Designing an antibody against a ribonuclease P protein

A phenylalanine on a loop marks this site on the protein component of ribonuclease P from Candidatus Levybacteria. The binder is an antibody Fv, numbered sequentially along each of its chains, VH and VL. All structures and binding effects here are computed, not measured.

Target: MFKKENRLAAEVKFNNSRSFSTFQFILKIKKNGFLLNRFGIIVSKKISKKAVERNKIKRILRDALVALNKNMTQGYDMLFIARPGIFNETKEKIRQSAEESLVKAGIVNM

Starting design: VH: EVQLVQSGAEVKKPGESLKISCKGSGYRFTFHFLGWVRQMPGKGLEWMGIINPSDLKTRYSPSFQGQVTISADKSISTAYLQWSSLKASDTAMYYCARDMEGEGGGETLKYWGQGTLVTVSS VL: QSVLTQPPSVSGAPGQRVTISCTGSSSIDEEYTYFHWYQQLPGTAPKLLIYGDDERPSGVPDRFSGSKSGTSASLAITGLQSEDEADYYCQSSDVLLIDSVFGGGTKLTVL

Co-folded model of the target and the binder:
């Protein structure tokens, strides 16, 4: 679970945000004006009808982002939108894709 | 200066195989999706598919699924478009194109190669 | 697979405004579909003019503008110039399912 202070508010809009994508997800990023990063994860019924599958993917991404957030630049709202390609990927590959997207975005330094 | 340099024009006969290339420079090759677009003589643009060079996964337009193979060799920053058996209807200009830096899911084609003309005739 | 319909041709006099329509099918998913526009001058590769429905890349004059309405898009060109004579293509992209299609293209003639 994300801590409350790291949860993206439901009303946040991502018009005119920066986007970074892999076959596993779309990452949308914008500055939030706060001290901490906030995360949202969407797994649409359009890519999986099974709630168990959607919740598993949400947990995998959340766990990866919690670990990665320790070394992130703070003050950003981030939305991960899962794509169909995510369902046959290992946890390790999903984490790697998330890290690579964040490096591209300049949020994680190597 | 992002550049995509494609291999030269090809003249082939029906039934022959072909592999054309697109070499990227001026950016980190694995950071961006690369796509292929066909343009038949006097006709419009057709989206063929894309590859993510980071994981080498591909996505094809339904019209091209099973008709061509998109691949890449990230060690030399090069993507490929390949036919196992050419047809006369494959006569076209083929463009490679890279997505926008820091934008969208590989479908927004900002940087274009010069094109490779493929002519297939008896 | 979706289909994008563009008029085969449009024309305008220098200084005028023209619009090019791009009509999509009802099967287009409005939530995850973006429209892009490309200009192709004779004998050259296409050039991105408009992305994400209405955004201009740097270097594209502000007399080019895009808009989206439902499952359709429109490109507007104001202050028409002779160098605008080219073919124009819309593209729809479903960013969720990774599916894309070009319209058939529109030849713009400057009179």
């Amino acid at each position: 679970m994300f801590k409350k202070e790291n949860r993206l508010a439901a009303e946040v809009k991502f018009n005119n945000s920066r986007s970074f994508s892999t076959f596993q997800f779309i990452l949308k990023i914008k500055k939030n004006g706060f001290l901490l990063n906030r995360f949202g994860i969407i797994v649409s019924k359009k890519i999986s009808k099974k709630a168990v599958e959607r919740n598993k993917i949400k947990r995998i991404l959340r766990d990866a982002l919690v670990a990665l957030n320790k070394n992130m630049t703070q003050g950003y709202d981030m939305l991960f939108i899962a794509r169909p390609g995510i369902f046959n990927e290992t946890k390790e590959k999903i984490r790697q894709s998330a890290e690579e997207s964040l490096v591209k975005a300049g949020i994680v330094n190597m | 200066e992002v550049q995509l340099v494609q291999s030269g024009a090809e003249v082939k006969k029906p039934g022959e195989s072909l592999k054309i290339s697109c070499k990227g420079s001026g950016y980190r090759f694995t950071f961006h999706f690369l796509g292929w677009v066909r343009q038949m003589p006097g006709k419009g643009l057709e989206w063929m598919g894309i590859i993510n060079p980071s994981d080498l996964k591909t996505r094809y337009s339904p019209s091209f699924q099973g008709q061509v193979t998109i691949s890449a060799d990230k060690s030399i920053s090069t993507a490929y478009l390949q036919w196992s058996s050419l047809k006369a209807s494959d006569t076209a200009m083929y463009y490679c194109a890279r997505d926008m830096e820091g934008e969208g899911g590989g479908e927004t084609l900002k940087y274009w190669g010069q094109g490779t003309l493929v002519t297939v005739s008896s | 697979q979706s289909v994008l319909t563009q008029p085969p041709s449009v024309s305008g006099a220098p200084g005028q405004r023209v619009t090019i329509s791009c009509t999509g099918s009802s099967s287009i998913d409005e939530e995850y579909t973006y429209f892009h526009w490309y200009q192709q001058l004779p004998g050259t590769a296409p050039k991105l003019l408009i992305y994400g429905d209405d955004e201009r890349p740097s270097g594209v004059p502000d007399r080019f503008s895009g808009s989206k309405s439902g499952t359709s898009a429109s490109l507007a060109i104001t202050g028409l110039q002779s160098e605008d004579e080219a073919d124009y293509y819309c593209q729809s992209s479903d960013v969720l399912l990774i599916d894309s299609v070009f319209g058939g293209g529109t030849k713009l003639t400057v009179l």

That phenylalanine, target F23, starts out among VH F33, I50, N52, K57 and R59 and VL I98. Elsewhere, VL D29 and E31 pair with target K46, and VH E107 with target R83. Each design is made from the best so far, called the parent.

We begin with three VH changes: K to F at position 57, T to I at 58 and G to Q at 102. K57 lies against target F23 and pairs with E89, while T58 grazes target F23 and G102 grazes S19 and F20. There is reason to expect much weaker binding, so the parent stays. No reliable pose emerges, but losing the salt bridge may contribute.

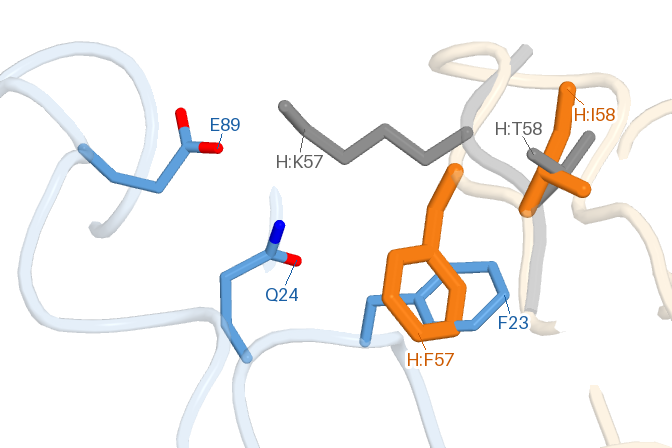
VH K to F at 57 and T to I at 58 are overlaid on the parent's pose, with old side chains gray, new ones orange and target F23, Q24 and E89 blue. Only one of the repeated predictions is pictured each time, with dashes for its possible hydrogen bonds; a bond that most other predictions lack is treated as absent in the text.

The next design changes F to W at VH 31, D to N at VL 54 and I to L at VL 98. F31 rests on target K104, I98 meets target F23 and R83, and D54 has no lasting contact. Predicted binding hardly moves, and the changes are dropped. W31 and L98 keep the same partners, which may explain why, although the backbone hydrogen bond to K104 disappears.

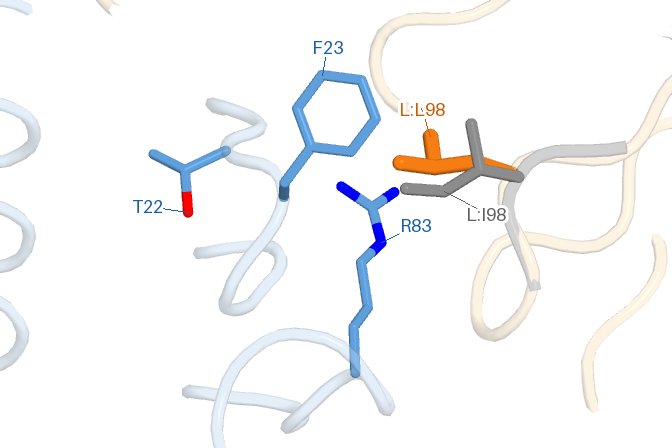
VL I to L at 98 is shown with target T22, F23 and R83.

Now take F to M at VH 31, beside target K104, with L to N at VL 96, which touches target K46 and I47. This variant is expected to bind far worse and is set aside. Its pose is uncertain, but polar asparagine may be a poor replacement for leucine against I47.

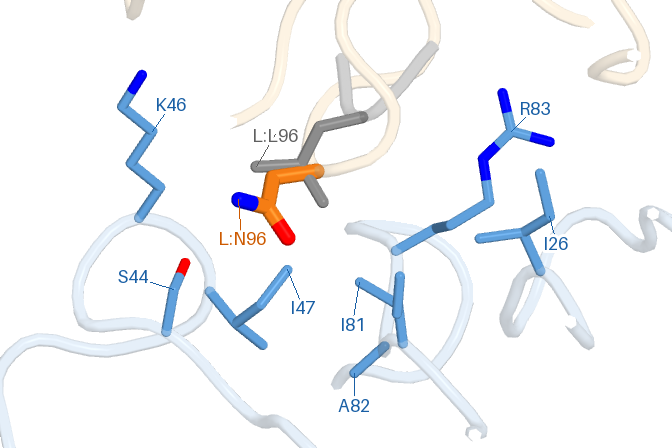
VL L to N at 96 is shown with target K46, I47 and R83.

Another design changes only F to E at VH 31, replacing the ring against target K104. It is a predicted setback, and the parent stays. The backbone hydrogen bond survives, but the packing on K104 goes, as does that of VH F33 on target S21. Covering the lysine's hydrocarbon stem apparently matters more than offering an opposite charge.

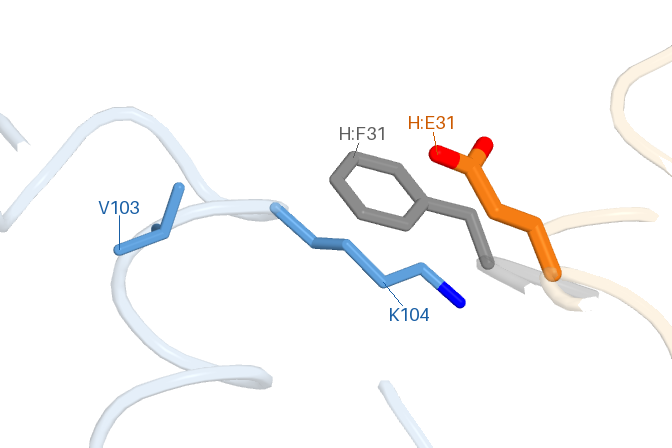
VH F to E at 31 is shown with target V103 and K104.

Next come F to N at VH 33, T to I at VH 58 and D to S at VL 29. F33 covers target S21, T22 and F23, T58 brushes F23, and D29 pairs with target K46. Calculations indicate that this set strongly disfavors the complex, so it is dropped. S29 hydrogen-bonds to K46, but N33 and I58 make no stable contact. The pose shifts, with VH I50 and N52 leaving F23 and VH K57 losing target E89. The F33 ring may help seat that target loop.

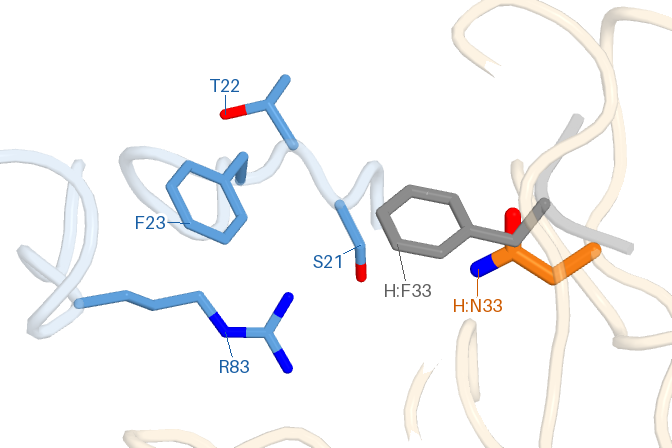
VH F to N at 33 is shown with target S21, T22, F23 and R83.

In VL, consider D to N at 29, Y to R at 32 and I to V at 98. D29 pairs with target K46, Y32 skims target I42, K46 and I81, and I98 meets target F23 and R83. We can expect much weaker binding, and the parent stays. There is no dependable pose, though removing an acid and adding arginine near K46 could cause repulsion.

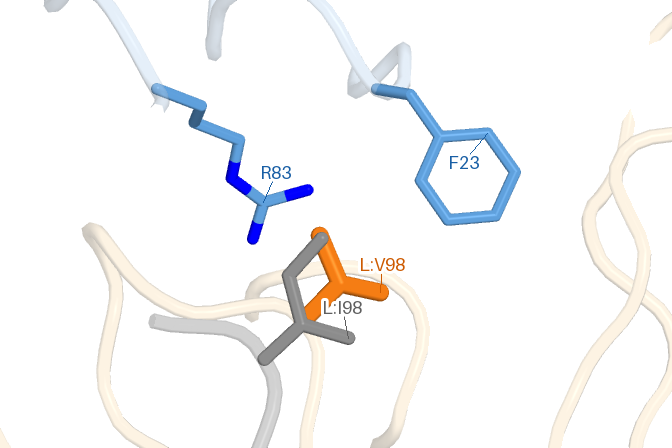
VL I to V at 98 is shown with target F23 and R83.

A single change, H to Y at VH 32, replaces a residue that just reaches target K104. It leaves computed binding about the same and is not kept. Y32 finds no steady partner, suggesting a peripheral position, while target R83 trades its salt bridge with VH E107 for a backbone hydrogen bond with VH G105.

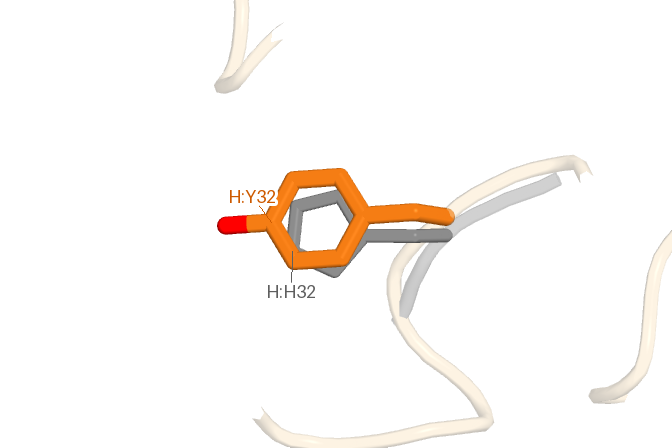
VH H to Y at 32 is shown, with no target residue near enough to draw.

The following design combines E to I at VH 101, which has no lasting contact, with I to L at VL 98, against target F23 and R83. This variant is predicted to bind better and becomes the parent. L98 keeps the same partners and I101 gains none, so the contacts do not explain the gain.

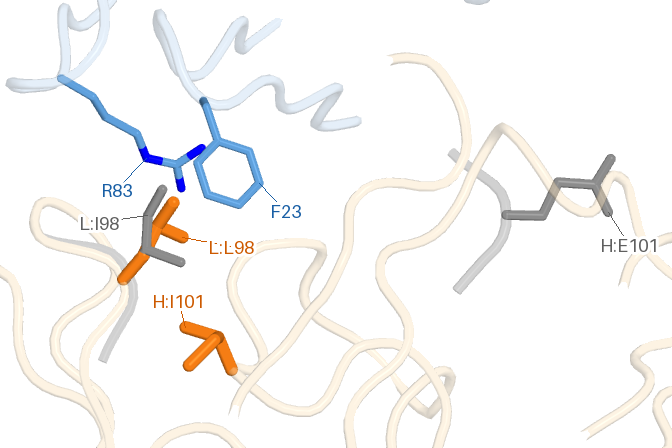
VL I to L at 98 and VH E to I at 101 are shown with target F23 and R83.

On this parent come D to L at VH 55, Y to F at VL 32 and L to I at VL 97. D55 grazes target Q24, Y32 grazes target I42 and I81, and L97 rests on target K46 and P84. Together they are a large predicted setback and are dropped. Without a reliable pose, the cause is unclear.

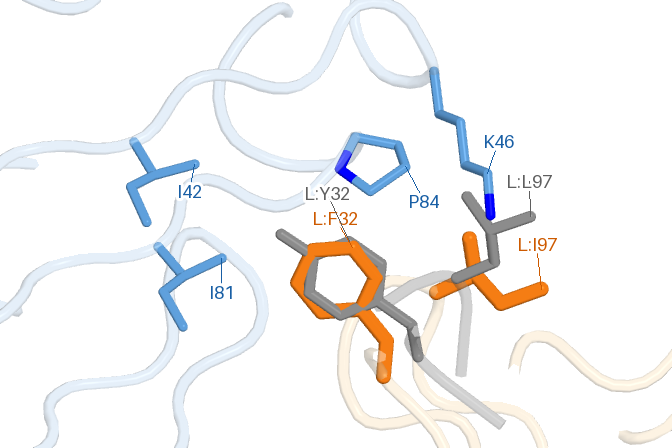
VL L to I at 97 and Y to F at 32 are shown with target I42, K46, I81 and P84.

Then take T to L at VH 58, at the edge of target F23, and L to M at VL 98, against target F23 and R83. Calculations indicate that the pair disfavors the complex, so the parent stays. The contacts are unchanged and offer no explanation.

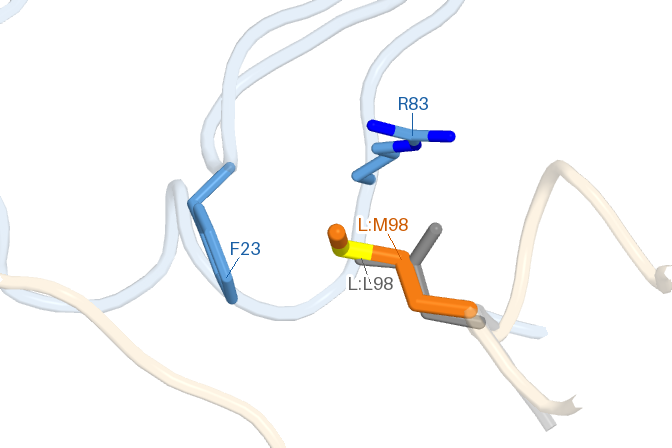
VL L to M at 98 is shown with target F23 and R83.

Another design changes E to D at VH 103, D to H at VL 94 and L back to I at VL 98. In this parent E103 bonds to target S21 and R83, D94 pairs with target K46, and L98 meets target F23 and R83. There is reason to expect far weaker binding, and nothing is kept. I98 holds its contacts, but D103 only brushes target S19, and H94 and VL L97 lose K46. The broken salt bridges are a plausible cause.

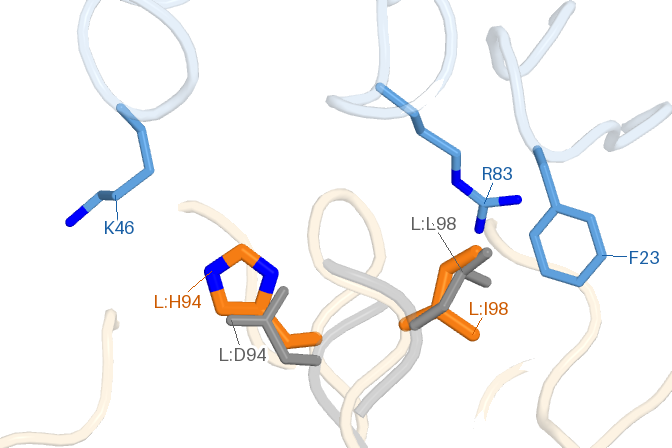
VL L to I at 98 and D to H at 94 are shown with target F23, K46 and R83.

Next, G to T at VH 104, which has no steady partner, accompanies L to F at VL 98, against target F23 and R83. The pair sharply impairs modelled binding and is dropped. No trustworthy pose results; the ring may crowd its neighbors, or the VH loop may need glycine's flexibility.

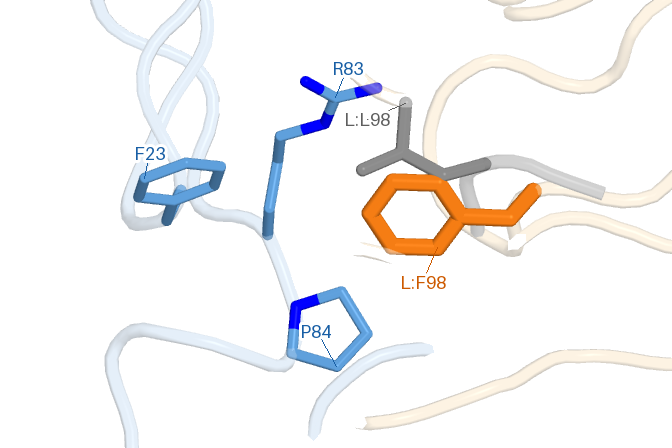
VL L to F at 98 is shown with target F23, R83 and P84.

Now consider N to Y at VH 52 alone, where asparagine touches target F23. This variant is predicted to bind more tightly and becomes the parent. Y52 lies against target T22, F23 and E100 and hydrogen-bonds to E100 and K104. VH F31 and D55 also gain contacts, though VH I50 and R59 leave F23. Tyrosine's length and hydroxyl seem to let it bridge the target's loop and helix.

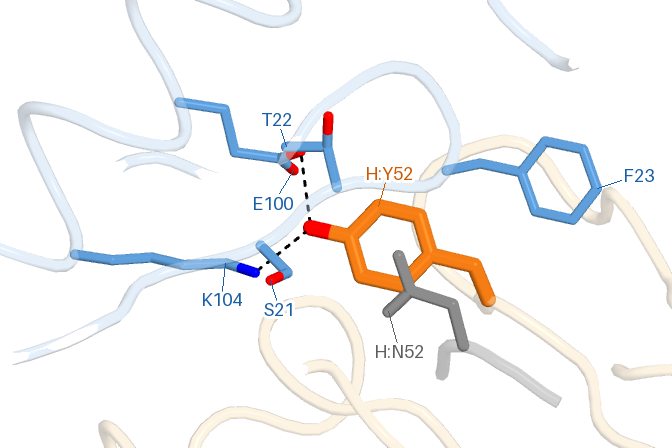
VH N to Y at 52 is shown with target T22, F23, E100 and K104.

A further design changes G to L at VH 106, V to I at VL 95 and L to F at VL 97. G106 has no stable contact, V95 touches target I26 and makes a backbone hydrogen bond to R83, and L97 rests on target P84. The set is a predicted improvement and is kept. L106 reaches target S19 and F20, F97 adds target I47, and I95 keeps valine's contacts. Broader nonpolar contact may be the reason, though no single change can be credited.

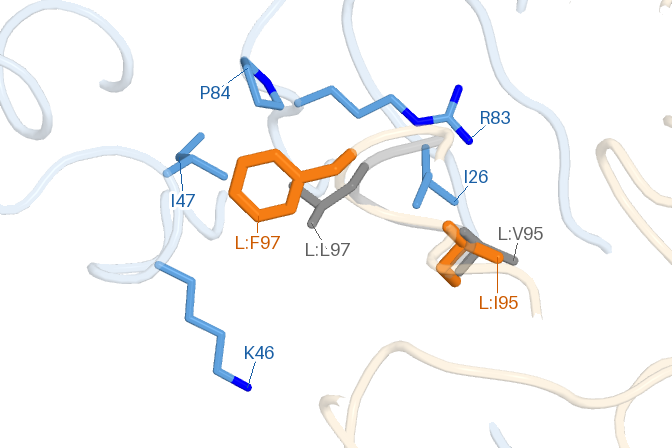
VL V to I at 95 and L to F at 97 are shown with target I26, I47, R83 and P84.

This is the best design overall, predicted to bind far better than the start. It carries VH Y52, I101 and L106 and VL I95, F97 and L98, with I101 now lying against target F20 and S21.

Final design: VH: EVQLVQSGAEVKKPGESLKISCKGSGYRFTFHFLGWVRQMPGKGLEWMGIIYPSDLKTRYSPSFQGQVTISADKSISTAYLQWSSLKASDTAMYYCARDMIGEGGLETLKYWGQGTLVTVSS VL: QSVLTQPPSVSGAPGQRVTISCTGSSSIDEEYTYFHWYQQLPGTAPKLLIYGDDERPSGVPDRFSGSKSGTSASLAITGLQSEDEADYYCQSSDILFLDSVFGGGTKLTVL

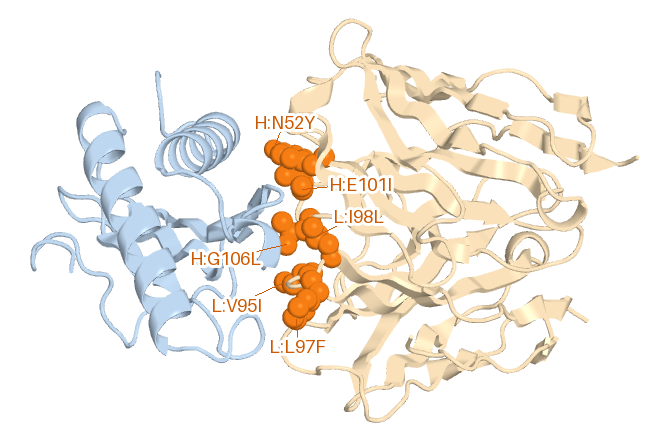
The final complex shows the target pale blue, the binder pale orange and the changed side chains as orange spheres.

The predictions favor aromatic side chains at VH 31, against target K104, and at VH 52, where tyrosine spans target F23 and the helix. Less directly, since these changes come in groups, they favor VH F33 and VL L98 around F23, and nonpolar side chains at VH 101 and 106 and VL 95 to 97 over target F20, I26, I47 and P84. They also favor keeping acids near target K46 and R83, and VH K57 opposite target E89. They argue against swapping nonpolar contacts for polar ones, putting positive charge near K46, or straying far from leucine's shape at VL 98.